Binder mutations at the interface with a bacterial MaoC-like domain

The target is a bacterial MaoC-like domain-containing protein, and the binder is a 91-residue minibinder.

Target sequence: MALKKTNADMGPLKLTYDDFKVGYKGSFTKSVTERDNDMFGELSGDMNPIHFDDAVGRKLGFKGRVSNGFVQESRIAAALIETFGSDDTIVVALEKNTRFLKPVYMDDEITATVEVVGRVPALRALKIKAGCVNGDGEQVVATNMTIIIVSPK

Starting binder sequence: SKMEELYKEVKKSLKELKELREKKDNGDISEEDFKKELERLADEYLKLYDKAKKILEEWEKNGGDPELFEVRAKIIIKMKKAYNIGIELEQ

Predicted structure:
């Protein structure tokens, strides 16, 4: 095959920690589906009825059942890989602090964003401001993170 | 700019490779049409790779304009992803 026959030497197409300046940002968009919500319940063991029963959600003042906050939060992990990830720049998360700001419902479109707001070069660390917005532009998740960029060679 | 135009081409290449992978996975393309599309996209990628190499080397030679750091990083990441999808599909 053509790509396998080439030495796809990425020579000038290399990244390092130094390439990720303050203000560097990216995003990832994926809706929360019923399947995602169901799979997370099975994966995690979190079967809280607020996530699966519309009547329970409405009794608590929501429009119906609400997505587990970790599902929409997980789009931040994808945004990190979309924004920083390569074979030269392995992303390792060290810490995060997350706030869940608004409910998310089935089929809501979620856009996660990540932005470098600080650097600790001695540790090859980046301070990240992250969050999720829904299809109406409302912020539903706010996260501060520290990640490490590892270059395997 | 050349760099921003390149970024648009790279996004298109990645998008087309992702779409071909999806069609293959879903059974929405014949084996004959899959092979034809993969060969076309692989050839387009190889041409795009040569173009990117020249543009990024020129950027470095010209002192690495910091206003283009972000778009350069996004080009490199997306080109590496496109390559990996292409290699996967060629197997």
């Amino acid at each position: 095959m053509a790509l396998k026959k080439t030495n796809a030497d990425m020579g000038p197409l290399k990244l390092t920690y130094d390439d990720f300046k303050v203000g560097y940002k990216g995003s990832f968009t994926k809706s929360v589906t019923e399947r995602d919500n169901d799979m997370f319940g099975e994966l995690s063991g979190d079967m809280n009825p607020i996530h699966f029963d519309d009547a329970v959600g409405r009794k608590l003042g929501f429009k119906g059942r609400v997505s587990n906050g970790f599902v929409q939060e997980s789009r931040i992990a994808a945004a990190l890989i979309e924004t920083f990830g390569s074979d030269d720049t392995i992303v390792v998360a060290l810490e995060k602090n997350t706030r869940f700001l608004k409910p998310v419902y089935m089929d809501d479109e979620i856009t996660a964003t990540v932005e470098v707001v600080g650097r600790v070069p001695a540790l090859r660390a980046l301070k990240i401001k992250a969050g999720c917005v829904n299809g109406d532009g409302e912020q539903v998740v706010a996260t501060n993170m520290t990640i490490i960029i590892v270059s395997p060679k | 700019s050349k760099m921003e135009e390149l970024y648009k081409e790279v996004k298109k290449s990645l998008k087309e490779l992702k779409e071909l992978r999806e069609k293959k996975d879903n059974g929405d393309i014949s084996e004959e049409d899959f092979k034809k599309e993969l060969e076309r996209l692989a050839d387009e990628y190889l041409k795009l790779y040569d173009k990117a190499k020249k543009i990024l080397e020129e950027w470095e030679k010209n002192g690495g304009d910091p206003e283009l750091f972000e778009v350069r990083a996004k080009i490199i990441i997306k080109m590496k992803k496109a390559y990996n999808i292409g290699i996967e599909l060629e197997q």

The site runs along the target's N-terminal helix and following loop, continues to the strand around Y24, and includes the segment from I81 to D88. It offers hydrophobic side chains (L3, M10, L13, L15, F84) alongside acidic ones (D9, D19, E82, D87, D88). The binder meets it with its second helix (positions 42 to 57 at the interface) and its third (69 to 90). All structures and effects come from computational assessment of the interface, with no experimental measurement. Each variant carries two binder mutations and is compared with the current lead, initially the starting design.

Changing I to W at position 76 and Y to R at position 83 is predicted to weaken binding greatly. In the current lead, I76 lies against target L13, K14 and L15, and Y83 against target L3, A8 and M10. The variant cannot be placed reliably, so its contacts are unknown. The large indole may crowd the target loop.

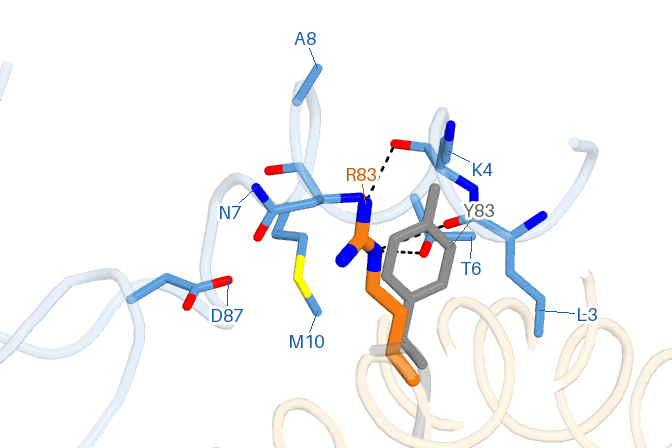
Y to R at position 83 near target L3, A8 and M10, with the old side chain gray, the new one orange and target residues blue. The close-ups each come from a single predicted structure, whose polar contacts are dashed; the discussion ignores those that don't recur across predictions.

The pairing of L to F at position 46 with Y to F at position 83 is expected to reduce affinity. F46 keeps the leucine's contacts with target A2, L3 and T6. F83, lacking the hydroxyl, retains target L3 but exchanges A8 and M10 for T6. Losing the methionine contact may contribute.

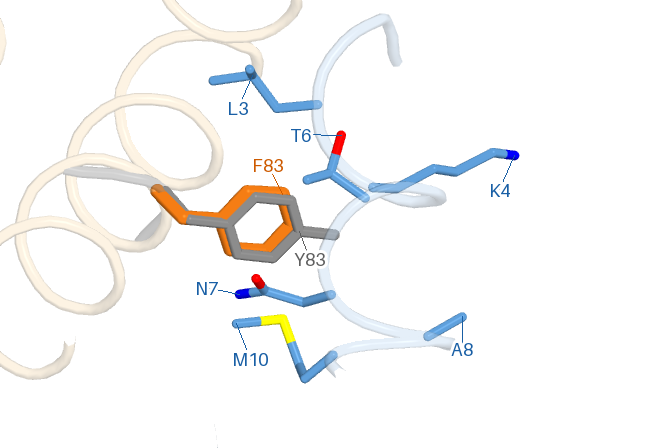
Y to F at position 83, with target L3, T6, A8 and M10.

With L to F at position 46 and E to D at position 90, binding is predicted to weaken. F46 now touches target L3 and K5, leaving A2 and T6. E90 hydrogen-bonds to the backbone of target A2, L3 and K4, whereas the shorter D90 bonds to that of M1 and A2. Glutamate's length may better reach the exposed backbone at the start of this helix.

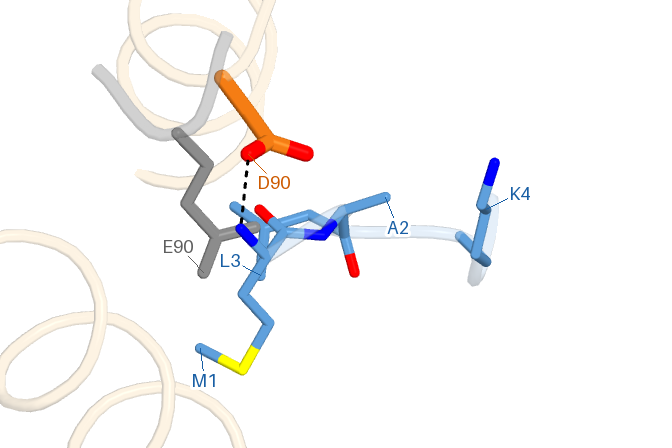
E to D at position 90, with target M1 to K4.

A to K at position 73, together with E to D at position 90, is expected to reduce affinity sharply. No dependable arrangement of the complex emerges. A73 faces target Y24, where a long, charged lysine may fit poorly, and D90 could again miss the backbone bonds made by glutamate.

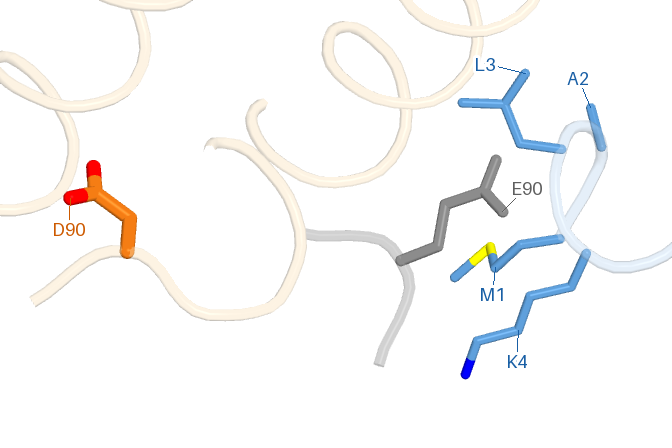
E to D at position 90, laid onto the earlier design's pose beside target M1 to K4.

The variant with Y to F at position 49 and K to E at position 81 is predicted to weaken binding. F49 loses the tyrosine's hydrogen bond to the target D9 backbone, keeps L13 and adds T6 and M10. At position 81, a salt bridge to target E82 gives way to adjacent negative charges. That repulsion is a plausible cost, although binder K78 now pairs with E82.

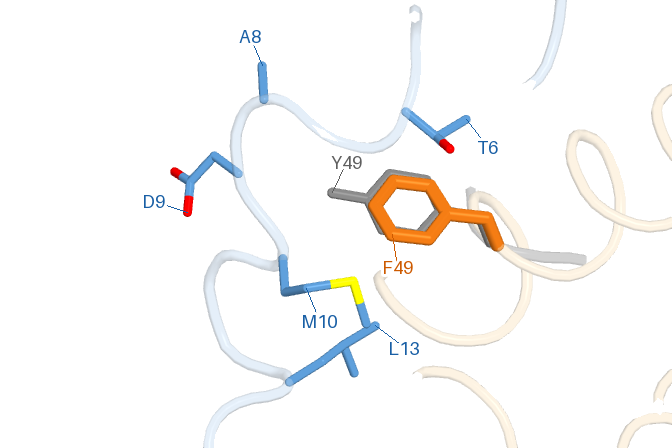
Y to F at position 49, with target T6, D9, M10 and L13.

Combining Y to W at position 45 with Y to R at position 83 is predicted to strengthen binding. Y45 touches only target L3, while the broader W45 also covers T6 and M10. R83 gives up target L3 and A8, keeps M10 and hydrogen-bonds to T6. Binder L46 loses target A2 and T6, and binder K78 gains a salt bridge to E82. The indole may supply nonpolar coverage while arginine serves the polar edge. This variant becomes the current lead, and R83's success here suggests that W76 drove the earlier loss.

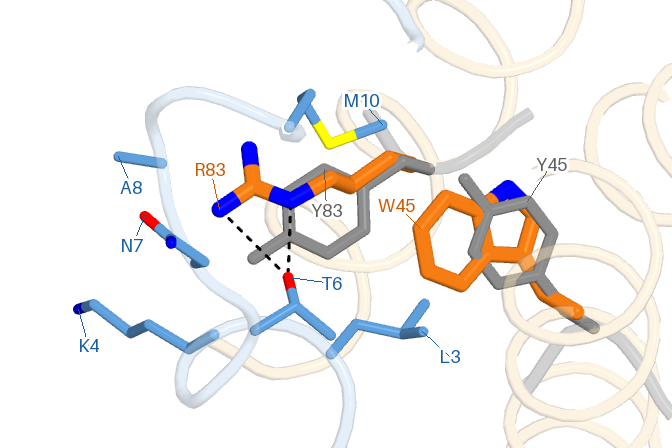
Y to W at position 45 and Y to R at position 83, with target L3, T6 and M10.

A large drop in affinity is expected from E to W at position 70 with R to N at position 72. E70 rests against target Y24, and R72 forms a salt bridge with target D19. The variant has no trustworthy modelled placement. Neutral asparagine cannot preserve the charge pair, and tryptophan may be too bulky beside the strand.

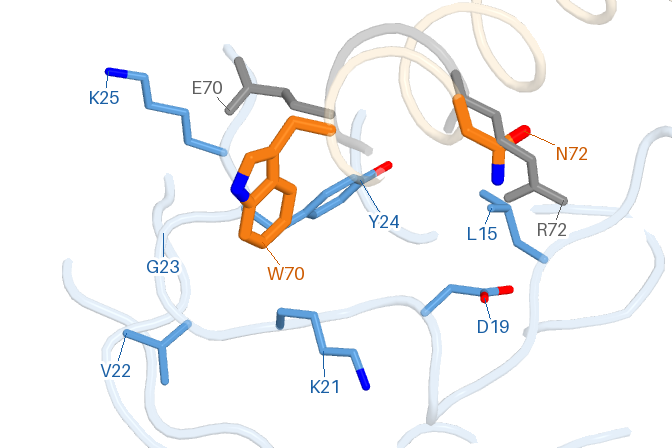
E to W at position 70 and R to N at position 72, with target D19 and Y24.

Y to L at position 49 and I to G at position 76 are together predicted to weaken binding. In the current lead, Y49 contacts target M10 and L13, but L49 reaches only T6. G76 hardly meets target L13 and L15, and binder K80 loses its hydrogen bond to the L13 backbone. New bonds from binder R72 to the target loop apparently do not make up for the missing hydrophobic bulk.

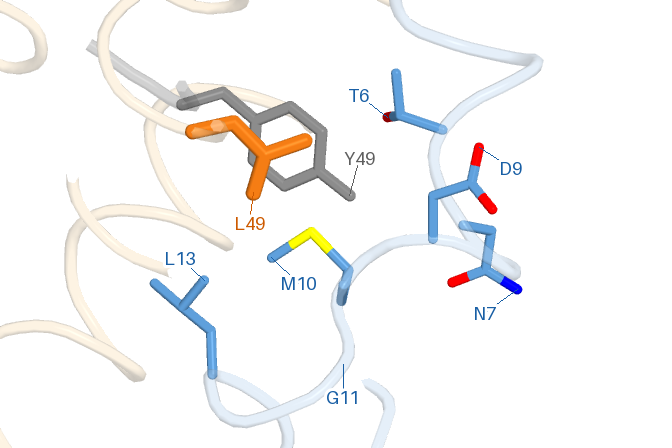
Y to L at position 49, with target T6, M10 and L13.

Introducing L to P at position 46 and I to L at position 76 is expected to reduce affinity substantially. Position 46 shifts from target L3 to T6, and L76 keeps target L13 and L15 but loses K14. Binder R83 also loses its bond to T6, and binder K80 its salt bridge to D87. Proline lacks a backbone amide hydrogen and may distort the second helix.

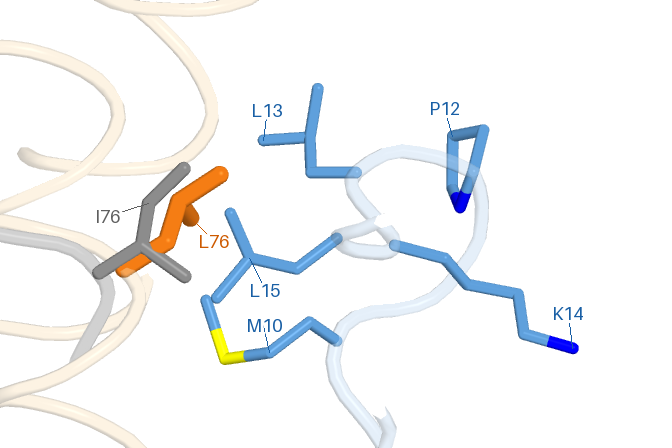
I to L at position 76, with target L13, K14 and L15.

Weaker binding is predicted for R to K at position 72 with I to L at position 76. K72 preserves the salt bridge to target D19, while L76 again misses K14. Hydrogen bonds from binder K74 and K80 to the backbone of target K25 and L13, respectively, disappear. Even these conservative changes may alter how the third helix sits.

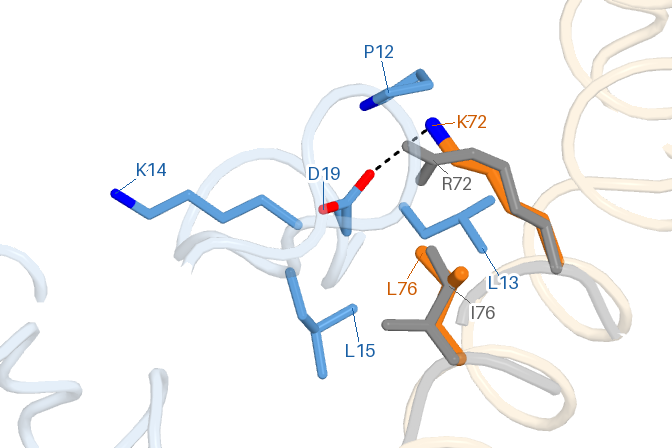
R to K at position 72 and I to L at position 76, with target L13, K14, L15 and D19.

Replacing L with F at position 56 and K with I at position 81 is expected to reduce affinity. L56 rests against target L13, whereas the larger F56 only grazes P12 and L13. I81 forfeits the salt bridge to target E82 and finds no lasting partner. Either loss could account for the result.

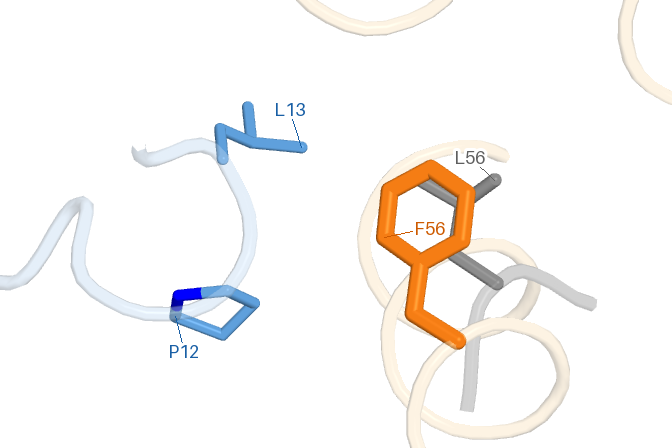
L to F at position 56, with target P12 and L13.

Y to L at position 49, this time with A to V at position 73, is expected to enhance affinity. L49 keeps the tyrosine's contacts with target M10 and L13 and adds T6. V73 retains target L15 and Y24 and extends to D19 and F20, suggesting that it fills space left by alanine. Binder K53 gains contact with target M10 and a hydrogen bond to the D9 backbone. Both mutations enter the current lead, though their separate contributions are unresolved.

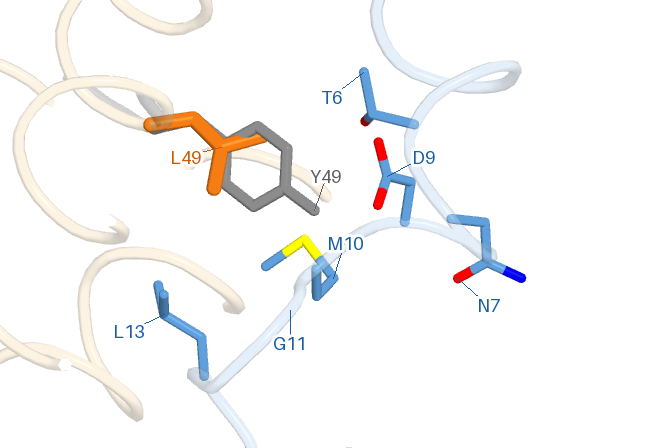
Y to L at position 49, with target T6, D9, M10 and L13.

For V to Y at position 73 with I to R at position 77, binding is predicted to weaken markedly. Y73 loses target D19. R77 trades hydrophobic contact with target L15 and F84 for a hydrogen bond to the E82 backbone. Binder E70 and K74 both leave target Y24, consistent with the larger side chains pushing the helix off the strand.

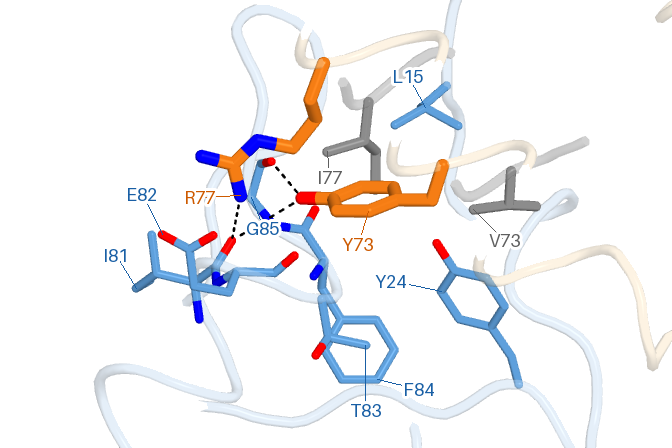
V to Y at position 73 and I to R at position 77, with target L15, Y24, E82 and F84.

L to Y at position 46 plus I to L at position 76 is expected to reduce affinity severely. Y46 still touches target L3, and L76 once more loses K14. Binder W45 leaves target T6, and binder L49 leaves both T6 and L13. The aromatic ring may displace its neighbors, although these contacts only partly explain so large an effect.

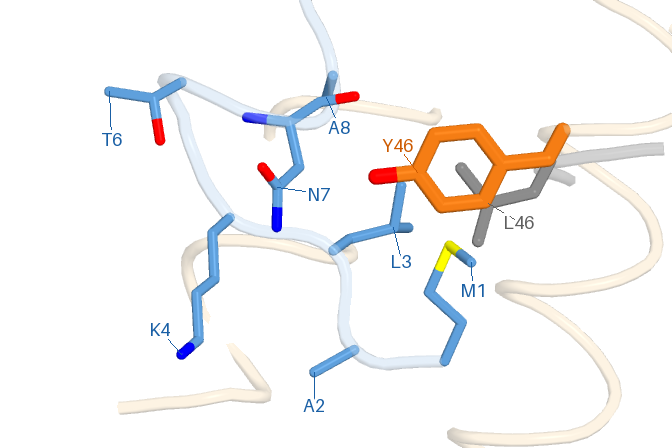
L to Y at position 46, with target A2, L3 and T6.

Mutating K to W at position 53 and R to Q at position 83 is predicted to weaken binding considerably. In the current lead, K53 engages target D9 through a salt bridge and a backbone hydrogen bond and lies along M10 and P12, while R83 bonds to target N7. The variant's position is too uncertain to assign contacts. Tryptophan cannot pair with the aspartate's charge, and glutamine has less reach than arginine.

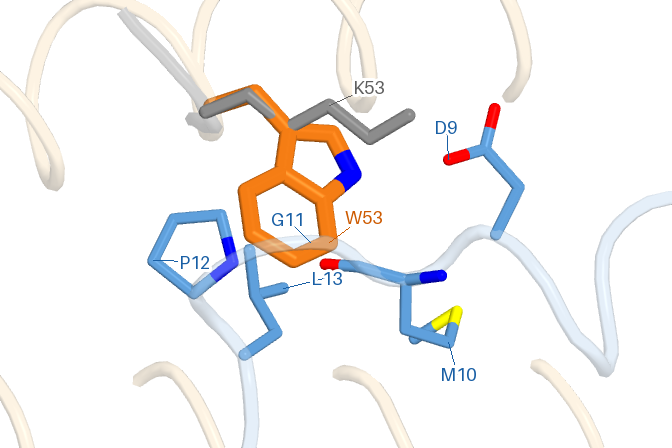
K to W at position 53, laid onto the earlier design's pose beside target D9, M10 and P12.

Affinity is expected to fall steeply with R to S at position 72 and I to L at position 87. The current lead uses R72 to pair with target D19 and I87 to cover target L3 and K4. No credible bound arrangement is obtained. The same happens with N72, which points to the missing positive charge, though neither change is tested alone.

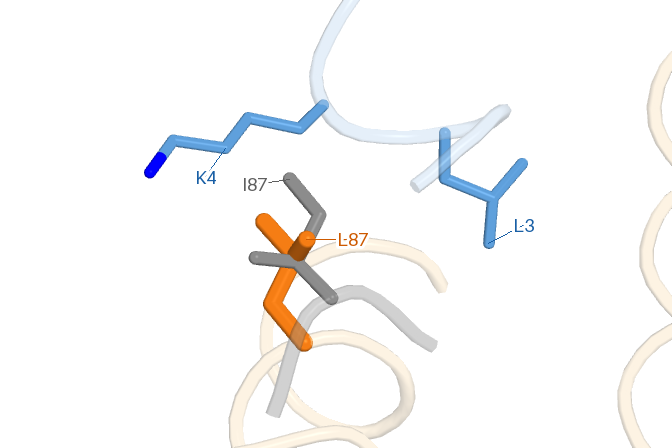
I to L at position 87, laid onto the earlier design's pose beside target L3 and K4.

Together, L to M at position 49 and I to F at position 77 are predicted to weaken binding by a wide margin. M49 keeps target M10 and L13 but loses T6. F77 retains target L15 and F84 and spreads to E82, T83 and G85, while binder K53 loses both its links to D9. The ring's wider footprint may therefore reflect crowding rather than better fit.

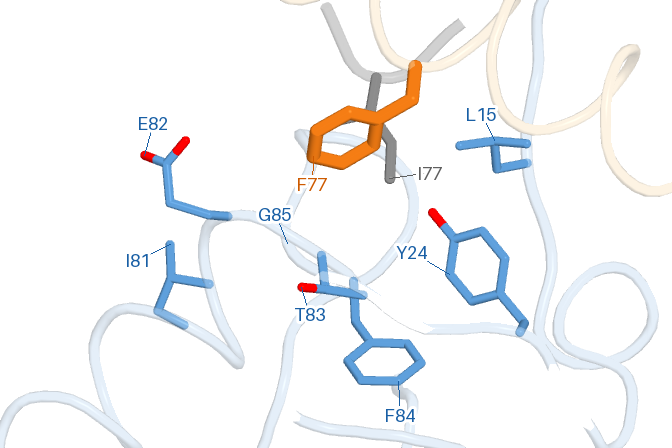
I to F at position 77, with target L15 and E82 to G85.

F to Q at position 69 with E to D at position 70 is predicted to strengthen binding. F69 lies against target K21, whereas Q69 hydrogen-bonds to both the side chain and backbone of target D19. D70 keeps the contact with target Y24, and binder I76 loses K14. The new polar bonds are the likelier source of the gain. Both mutations are retained.

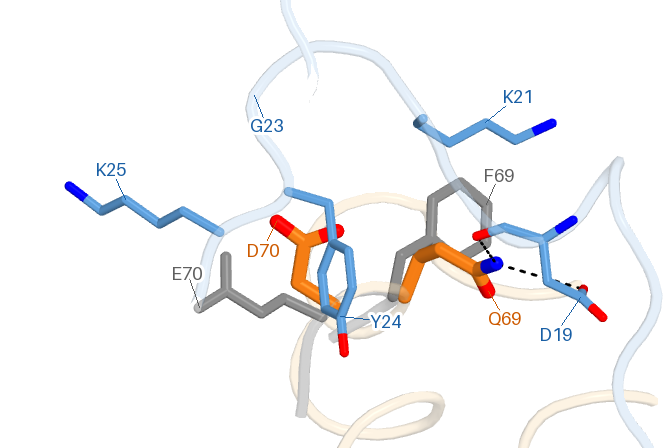
F to Q at position 69 and E to D at position 70, with target D19, K21 and Y24.

This variant is the best overall. It carries W45, L49, Q69, D70, V73 and R83, has a confidently modelled interface, and is predicted to bind far more strongly than the starting design.

Final binder sequence: SKMEELYKEVKKSLKELKELREKKDNGDISEEDFKKELERLADEWLKLLDKAKKILEEWEKNGGDPELQDVRVKIIIKMKKARNIGIELEQ

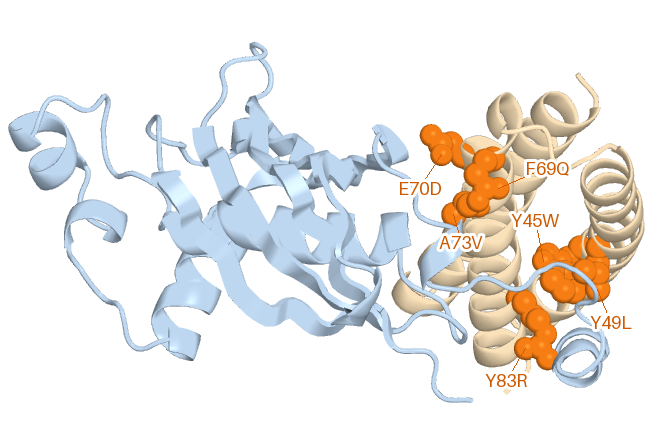
The final complex, with the target pale blue, the binder pale orange and side chains that differ from the start as orange spheres.

The predictions favor closely fitted hydrophobic side chains along the target's L3, M10, L13, L15 and F84. On the binder, these are W45, leucines at 46, 49 and 56, V73, and isoleucines at 76, 77 and 87. Around them, the favored design places positive charges opposite target acids: K53 with D9, R72 with D19, K81 with E82, and K80 with D87 and D88. Binder Q69, R83 and E90 add hydrogen bonds to target D19, T6 and the N-terminal backbone, respectively.

The predictions disfavor aromatic rings at binder positions 46, 56, 73, 76 and 77, proline at 46, glycine or leucine at 76, long charged residues at 73 and 77, shortening E90, and removing the positive charge at 53, 72 or 81. Because the mutations come in pairs, these single-position preferences remain inferences.